A phenylalanine on one helix of the target, a methyltransferase from Sordariomycetes, marks this site: helices 2 and 3 of a 90-residue minibinder both close around its ring. Every structure and every effect on binding described here comes from computation, with nothing measured in the lab.

Target sequence: MRYLFGSVADWPALFRQAHRACRPGGYVESFEASCVIDSDDGSVAPGSPMNEWGKVFHAAGKKFGRSFRVYEDELQRKGMEEAGFVDIEAWDFKCPLIPWPADPKLKEIGAFSRLALEQDVEGYVLFVWSQVMGWSPQQIHVYIAHLRKQLRDPHVHAFFRMRVVYGKKPETEEPEAGPAAAAAASASA

Starting binder: SDEFKEALEDLKERLREKVKKLDTAGSAEEVLKEFFSLIREIARKHPDESDDSQFDLSPARFEVFFSILGQLMLNALRSRRSPEDFRNLN

Folding the sequences together gives this model.
């Protein structure tokens, strides 16, 4: 299960279905990202185009009944717990948006993410900003121009947060088993 | 419409198969171009869709974007000793 945020209306139901389909002792993986563009050093300034990006998509998700907040509301862990998964582990990491990291692999990924956003920025923005903010096409194009400028600012250390959550379906109905079998690998698929 | 929803689900299924095979940024650019082009074609072929249906193009774009990026990040993590290398970008 990967990258379903914004497409799912009922996250608990999704994880109940995954639990039913999972073999006893099997694992389920959920990989999701936040649409929020963030920084550790404040270089994604409050009120800047990148800072507004996630706020508008969060509002869009609320308006259309399809949450973009799977990361922020921890819907993966909560859904796994409610469905009966155990040994739940979460992994958080940061995906660069522009090629600012010193590490060559991360710099390459940052260059790709910038390219990907620039290539279709109008596709992401025009409909959503018109529906959520009520902006005219002219106002939206001004926002896009400022966002494109920010994407090329070498002082902006932007990233998206990502989270992988793993959970295990119990092998038997043994209550209160405790954490002793954590990370027990199964060849189940 | 049912045709619109089916087109989006077919796109997402095809994306998942392509992403499983990604190993470089160069191939990732080709996959990105292919799937953004498919999204634009779906939008062009269904101009009279409701606002709810048109909204569904947004998470589809994010699914393309993050599926490719997520795979590139996982590939980079596999070459490292600790996932904490990517918790604090420098």

That phenylalanine is target F112. Binder helix 3 runs past it, setting F55, F62, F65 and F66 into a largely aromatic surface and pairing R61 with target D120, while helix 4 and the tail lie along the target strand around K94. Each variant is compared with the reference, the best design so far, and its edits are dropped unless it becomes the new reference.

## Variant 1

E29K/D52Q/L69A is predicted to stabilize the complex and becomes the reference. In helix 3, A69 keeps target F112 but gives up the leucine's contacts with C95 and S113, and binder F65 now also reaches F112. Q52 hydrogen-bonds to the backbone of target F64, which the aspartate only grazed, while K29 rests on L115 as before. Relieved crowding or the new hydrogen bond could explain the gain.

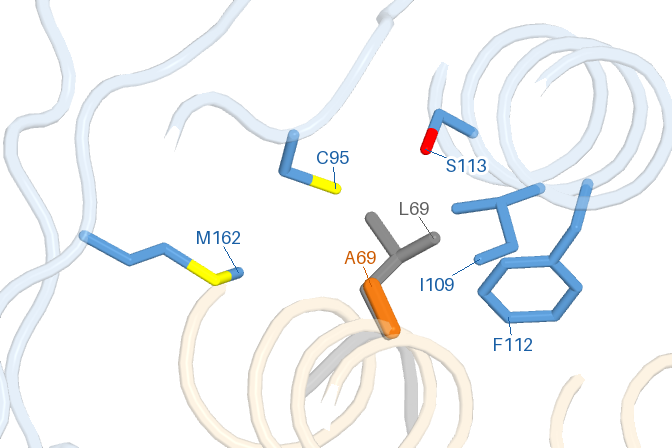
L69A, with the old side chain gray, the new one orange, and target residues including C95, F112 and S113 blue. These views use one predicted model apiece and draw its polar contacts as dashes; the description keeps to bonds found in a majority of the models.

## Variant 2

With F62V/F65D/A69Y, computed binding goes down sharply, and no reliable bound pose emerges. In the reference, F62 sits among target W53, F57 and Y124, and F65 against F112, A116 and L117. Burying an aspartate in that nonpolar patch is probably costly, and a tyrosine may not fit at 69.

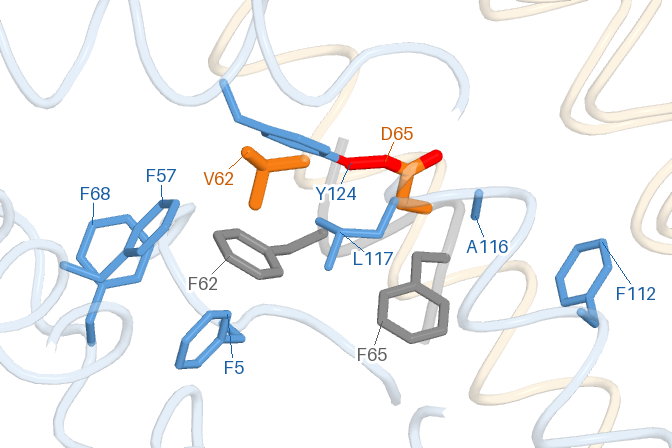
F65D and F62V with target F57, F112, A116, L117 and Y124.

## Variant 3

E63I/F66R/A69N is expected to hurt. R66 keeps most of the phenylalanine's neighbors and hydrogen-bonds to the backbone of target S34, N69 bonds to target S113, and position 63 stays peripheral. The new bonds may not repay the cost of stripping water from polar groups beside target F112 and F160.

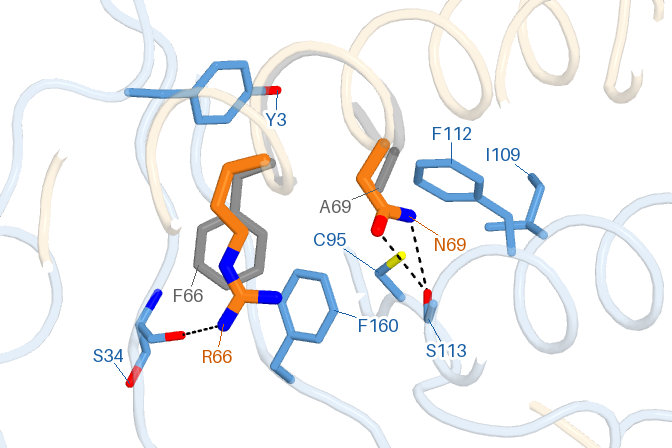
F66R and A69N with target S34, F112, S113 and F160.

## Variant 4

A28L/P59Y/F66I leaves predicted affinity about the same. I66 holds target F5 and A33 but lets go of Y3, F160 and M162. Y59 adds a hydrogen bond to the backbone of target G6, and L28 meets F112 as the alanine did. Either the ring at 66 is dispensable or gains elsewhere offset its loss.

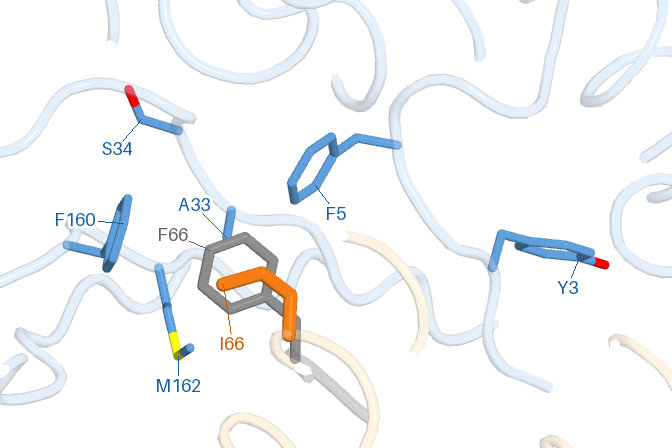
F66I with target Y3, F5, A33, F160 and M162.

## Variant 5

Computed binding hardly moves with K12R/F66H/L89Y. H66, still a flat ring, retains target Y3, F5, A33 and F160, while R12 loses the lysine's hydrogen bond to target S7. In the tail, Y89 touches only target K94, where leucine also reached P96, W100, L106 and F159, so full packing there seems optional.

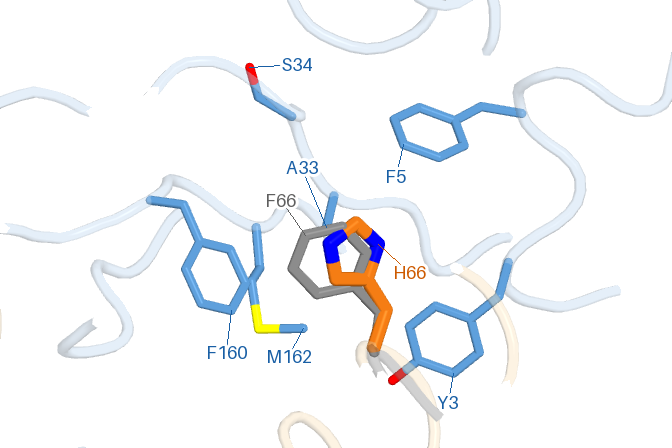
F66H with target Y3, F5, A33 and F160.

## Variant 6

L74M/R87Q/L89I is predicted to make little difference. M74 adds target F93 to its contact with F31, and I89 preserves most of the leucine's packing. Q87 loses the bond to the backbone of target D92 but keeps the one to K94, which uses the binder's main chain and so needs no particular side chain.

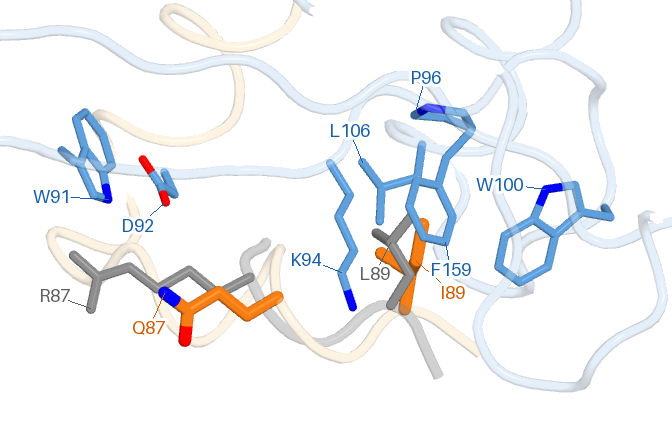
L89I and R87Q with target D92, K94, W100, L106 and F159.

## Variant 7

For L32F/F62L/F66E, predicted affinity is essentially unchanged. F32 in helix 2 still covers target F112 and A116. L62 keeps only target F57 and Y124, E66 keeps only A33, and binder R61 loses its salt bridge to D120. Binder F55 gains target F127 and V128, but the contacts do not really explain why so much loss is tolerated.

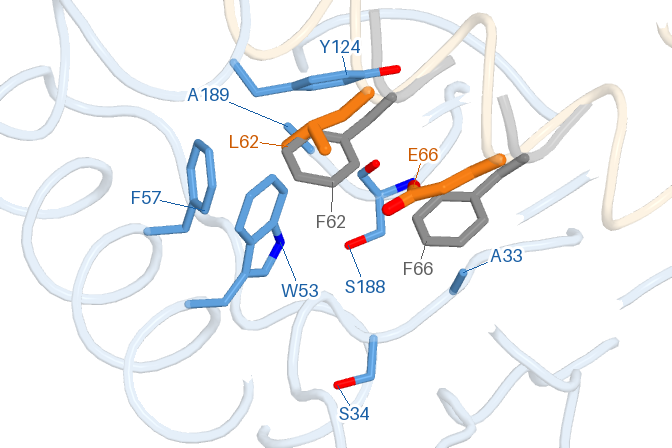
F66E and F62L with target A33, W53, F57 and Y124.

## Variant 8

L32Y/R61E/F86L is predicted to destabilize the complex severely, and the binder can no longer be placed with confidence. In the reference, R61 pairs with target D120 and lies against G123 and Y124, so a glutamate would likely face a like charge. Y32 also brings a hydroxyl toward nonpolar target F112 and A116, and L86 removes a ring from target L106.

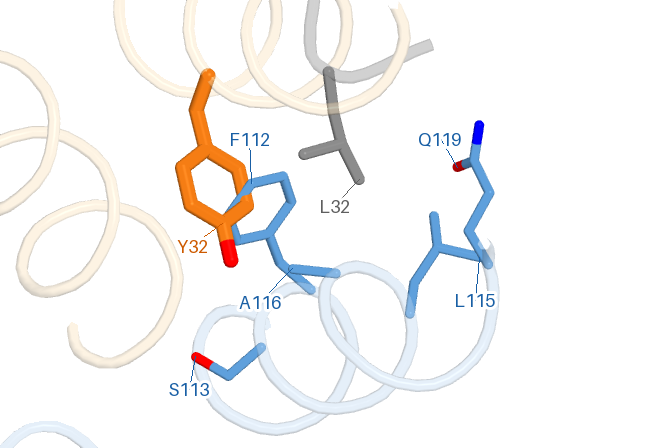
L32Y, laid onto the reference pose, with target F112, L115 and A116.

## Variant 9

S58V/G70N/F86V is expected neither to help nor to hurt. Positions that had little contact now engage: V58 meets target F57 and V128, and N70 hydrogen-bonds to target Y3. In helix 4, V86 trades target L106 for F93 and loses its backbone bond to K94, so gains and losses may cancel.

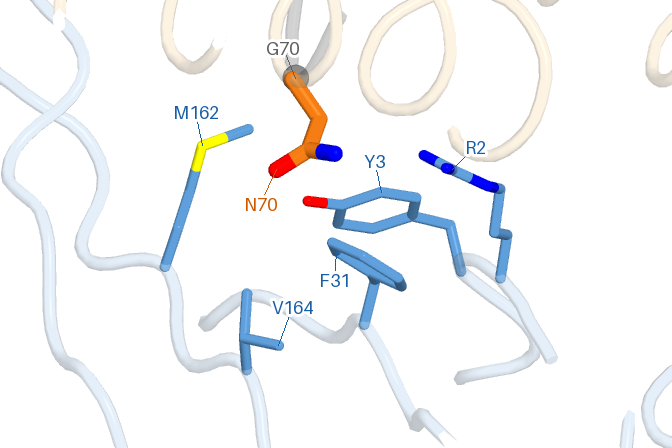
G70N with target Y3, F31 and M162.

## Variant 10

Predicted affinity is lower for A28V/L72I/M73V. V28 and I72 keep their partners, but V73 touches only target F93, whereas methionine reached C95, L106 and I109. Binder F65 and I68 also slip off F112. Shorter reach at 73 is a plausible cause, though all the new side chains are β-branched, a shape that helices accommodate poorly.

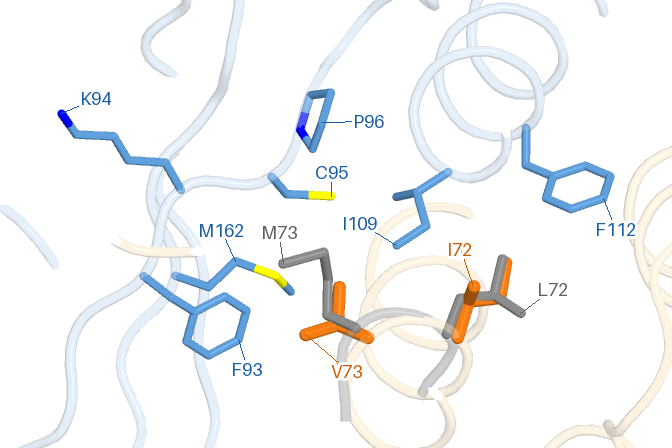
M73V and L72I with target F93, C95, I109 and F112.

## Variant 11

F55Y/F62M/E63A holds computed binding about level. Y55 stays on target A60, F64 and R66 and exchanges F68 for F127 and V128. M62 keeps all of the phenylalanine's partners except target W53, suggesting that a flexible nonpolar chain can stand in for the ring. Position 63 has little contact either way.

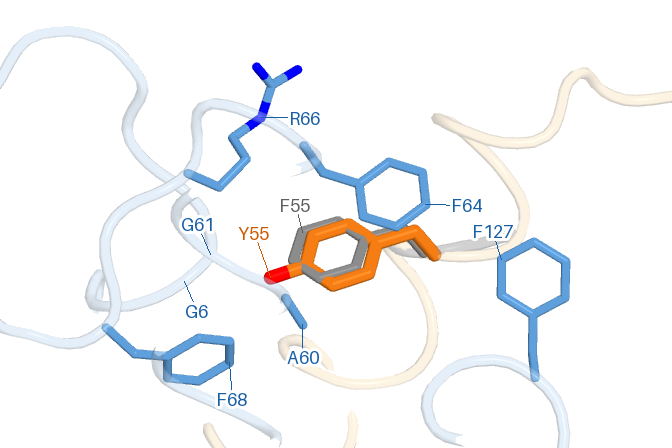
F55Y with target A60, F64, R66, F68 and F127.

## Variant 12

Computed binding goes down with A28L/E63S/L89H. L28 stays on target F112 and S63 bonds to the backbone of Y3, but H89 makes no lasting contact, and binder F86 loses its backbone bond to K94. Release of the tail may be responsible, although variant 5 gives up much of the same packing without penalty.

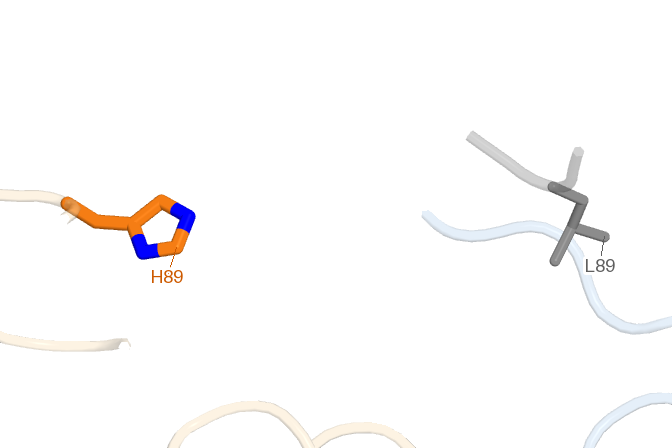
L89H, with the old binder laid onto the new pose and no target residue near enough to draw.

## Variant 13

L32E/D51F/R61N is expected to hurt badly, and it yields no trustworthy pose. E32 puts a charge where leucine covered target F112, L115 and A116, and the short, neutral N61 cannot form a salt bridge with D120. Either could be decisive, and the effect of F51, where aspartate lay on target F127, cannot be separated from theirs.

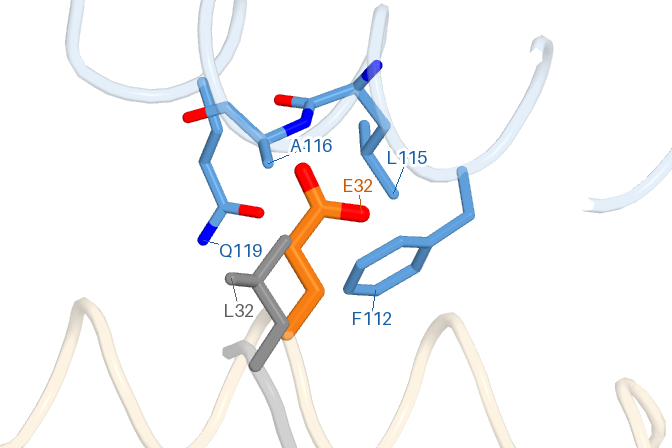
L32E, laid onto the reference pose, with target F112, L115, A116 and Q119.

## Variant 14

With F62V/F66Y/R80K, the complex is predicted to be about as stable as before. V62 still touches target F57 and Y124, Y66 hydrogen-bonds to the backbone of S34, and K80 loses the arginine's salt bridge to target D103. Tolerance of valine here points to F65D or A69Y as the trouble in variant 2.

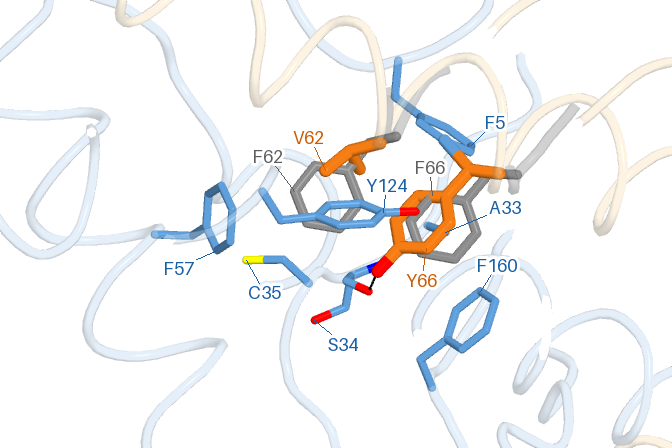
F66Y and F62V with target S34, F57, Y124 and F160.

## Variant 15

Predicted affinity is higher for F55L/P59I/P83K, which becomes the reference. L55 keeps target F64 and F68 while releasing A60 and R66, and binder Q52 now hydrogen-bonds to that arginine. I59 adds target S7 to G6 and F68, and K83 stays on W91. Replacing proline restores a backbone NH and may let helix 3 settle better, but no edit is tested alone.

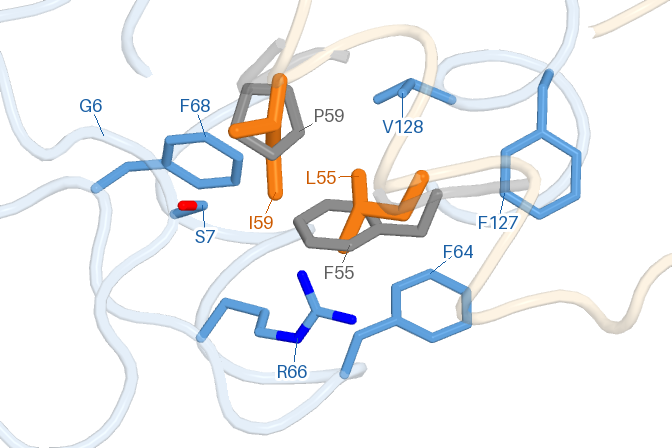
F55L and P59I with target G6, S7, F64, R66 and F68.

## Variant 16

K12M/R61K/F62L has no appreciable effect on computed binding. K61 preserves both the salt bridge to target D120 and the packing against G123 and Y124, so a long, positive side chain seems sufficient. L62 again holds target F57 and Y124, and M12 lies off the interface.

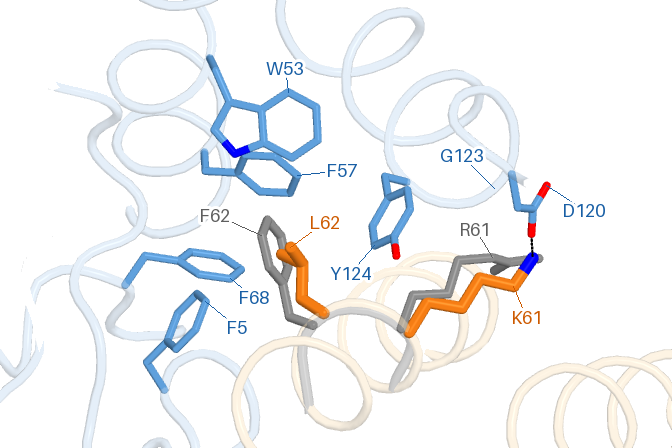
F62L and R61K with target F57, D120, G123 and Y124.

## Variant 17

F36S/A69R/R87L is predicted to destabilize the complex greatly. S36 abandons target Q119, D120 and Y124, and nearby binder R40 loses its salt bridge to D120. L87 loses the backbone bond to target K94. R69 gains hydrogen bonds to target S113 and the C95 backbone, but it wedges a charge among F112, F160 and M162, which probably costs more than those bonds return.

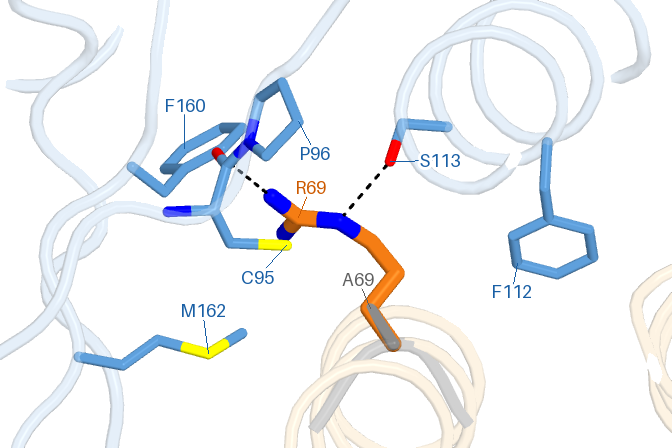
A69R with target C95, F112, S113, F160 and M162.

## What the target wants

The best design is variant 15, which carries E29K/D52Q/F55L/P59I/L69A/P83K. Its predicted affinity is much higher than that of the starting binder, and its interface is modelled with confidence.

Final binder: SDEFKEALEDLKERLREKVKKLDTAGSAKEVLKEFFSLIREIARKHPDESDQSQLDLSIARFEVFFSIAGQLMLNALRSRRSKEDFRNLN

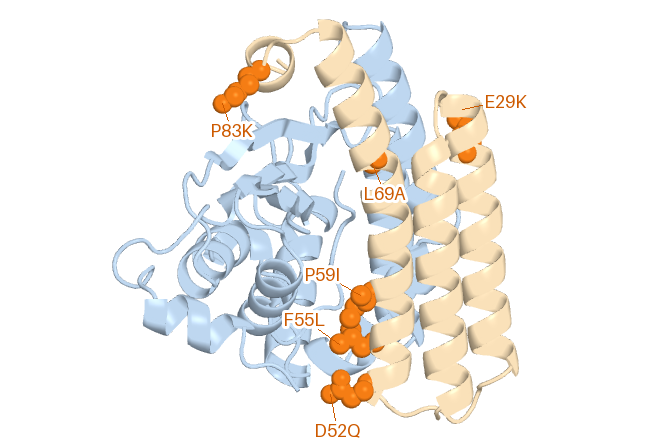
The final complex, with the target pale blue, the binder pale orange and side chains that differ from the start as orange spheres.

Because the edits come in groups, preferences at single positions are inferences. The predictions favor a nonpolar core around target I109, F112 and A116, built from binder L32, F65, I68, L72 and a long M73, with a small alanine at 69. Beside it, they favor binder F36 on target Y124, with R40 and an arginine or lysine at 61 facing target D120.

Binder position 62 appears to need only a hydrophobic side chain that reaches target F57 and Y124, and 66 accepts a wide range, with arginine in doubt. Toward target F64 and F68, the favored combination is binder Q52, L55 and I59, while leucine or isoleucine at 89 keeps the tail packed.

The predictions argue against acidic residues at binder positions 32, 61 and 65, bulky or polar ones at 69, and shorter side chains at 36 and 73. Above all, they favor keeping the patch around target F112 nonpolar and uncrowded, even where a polar side chain could add a hydrogen bond.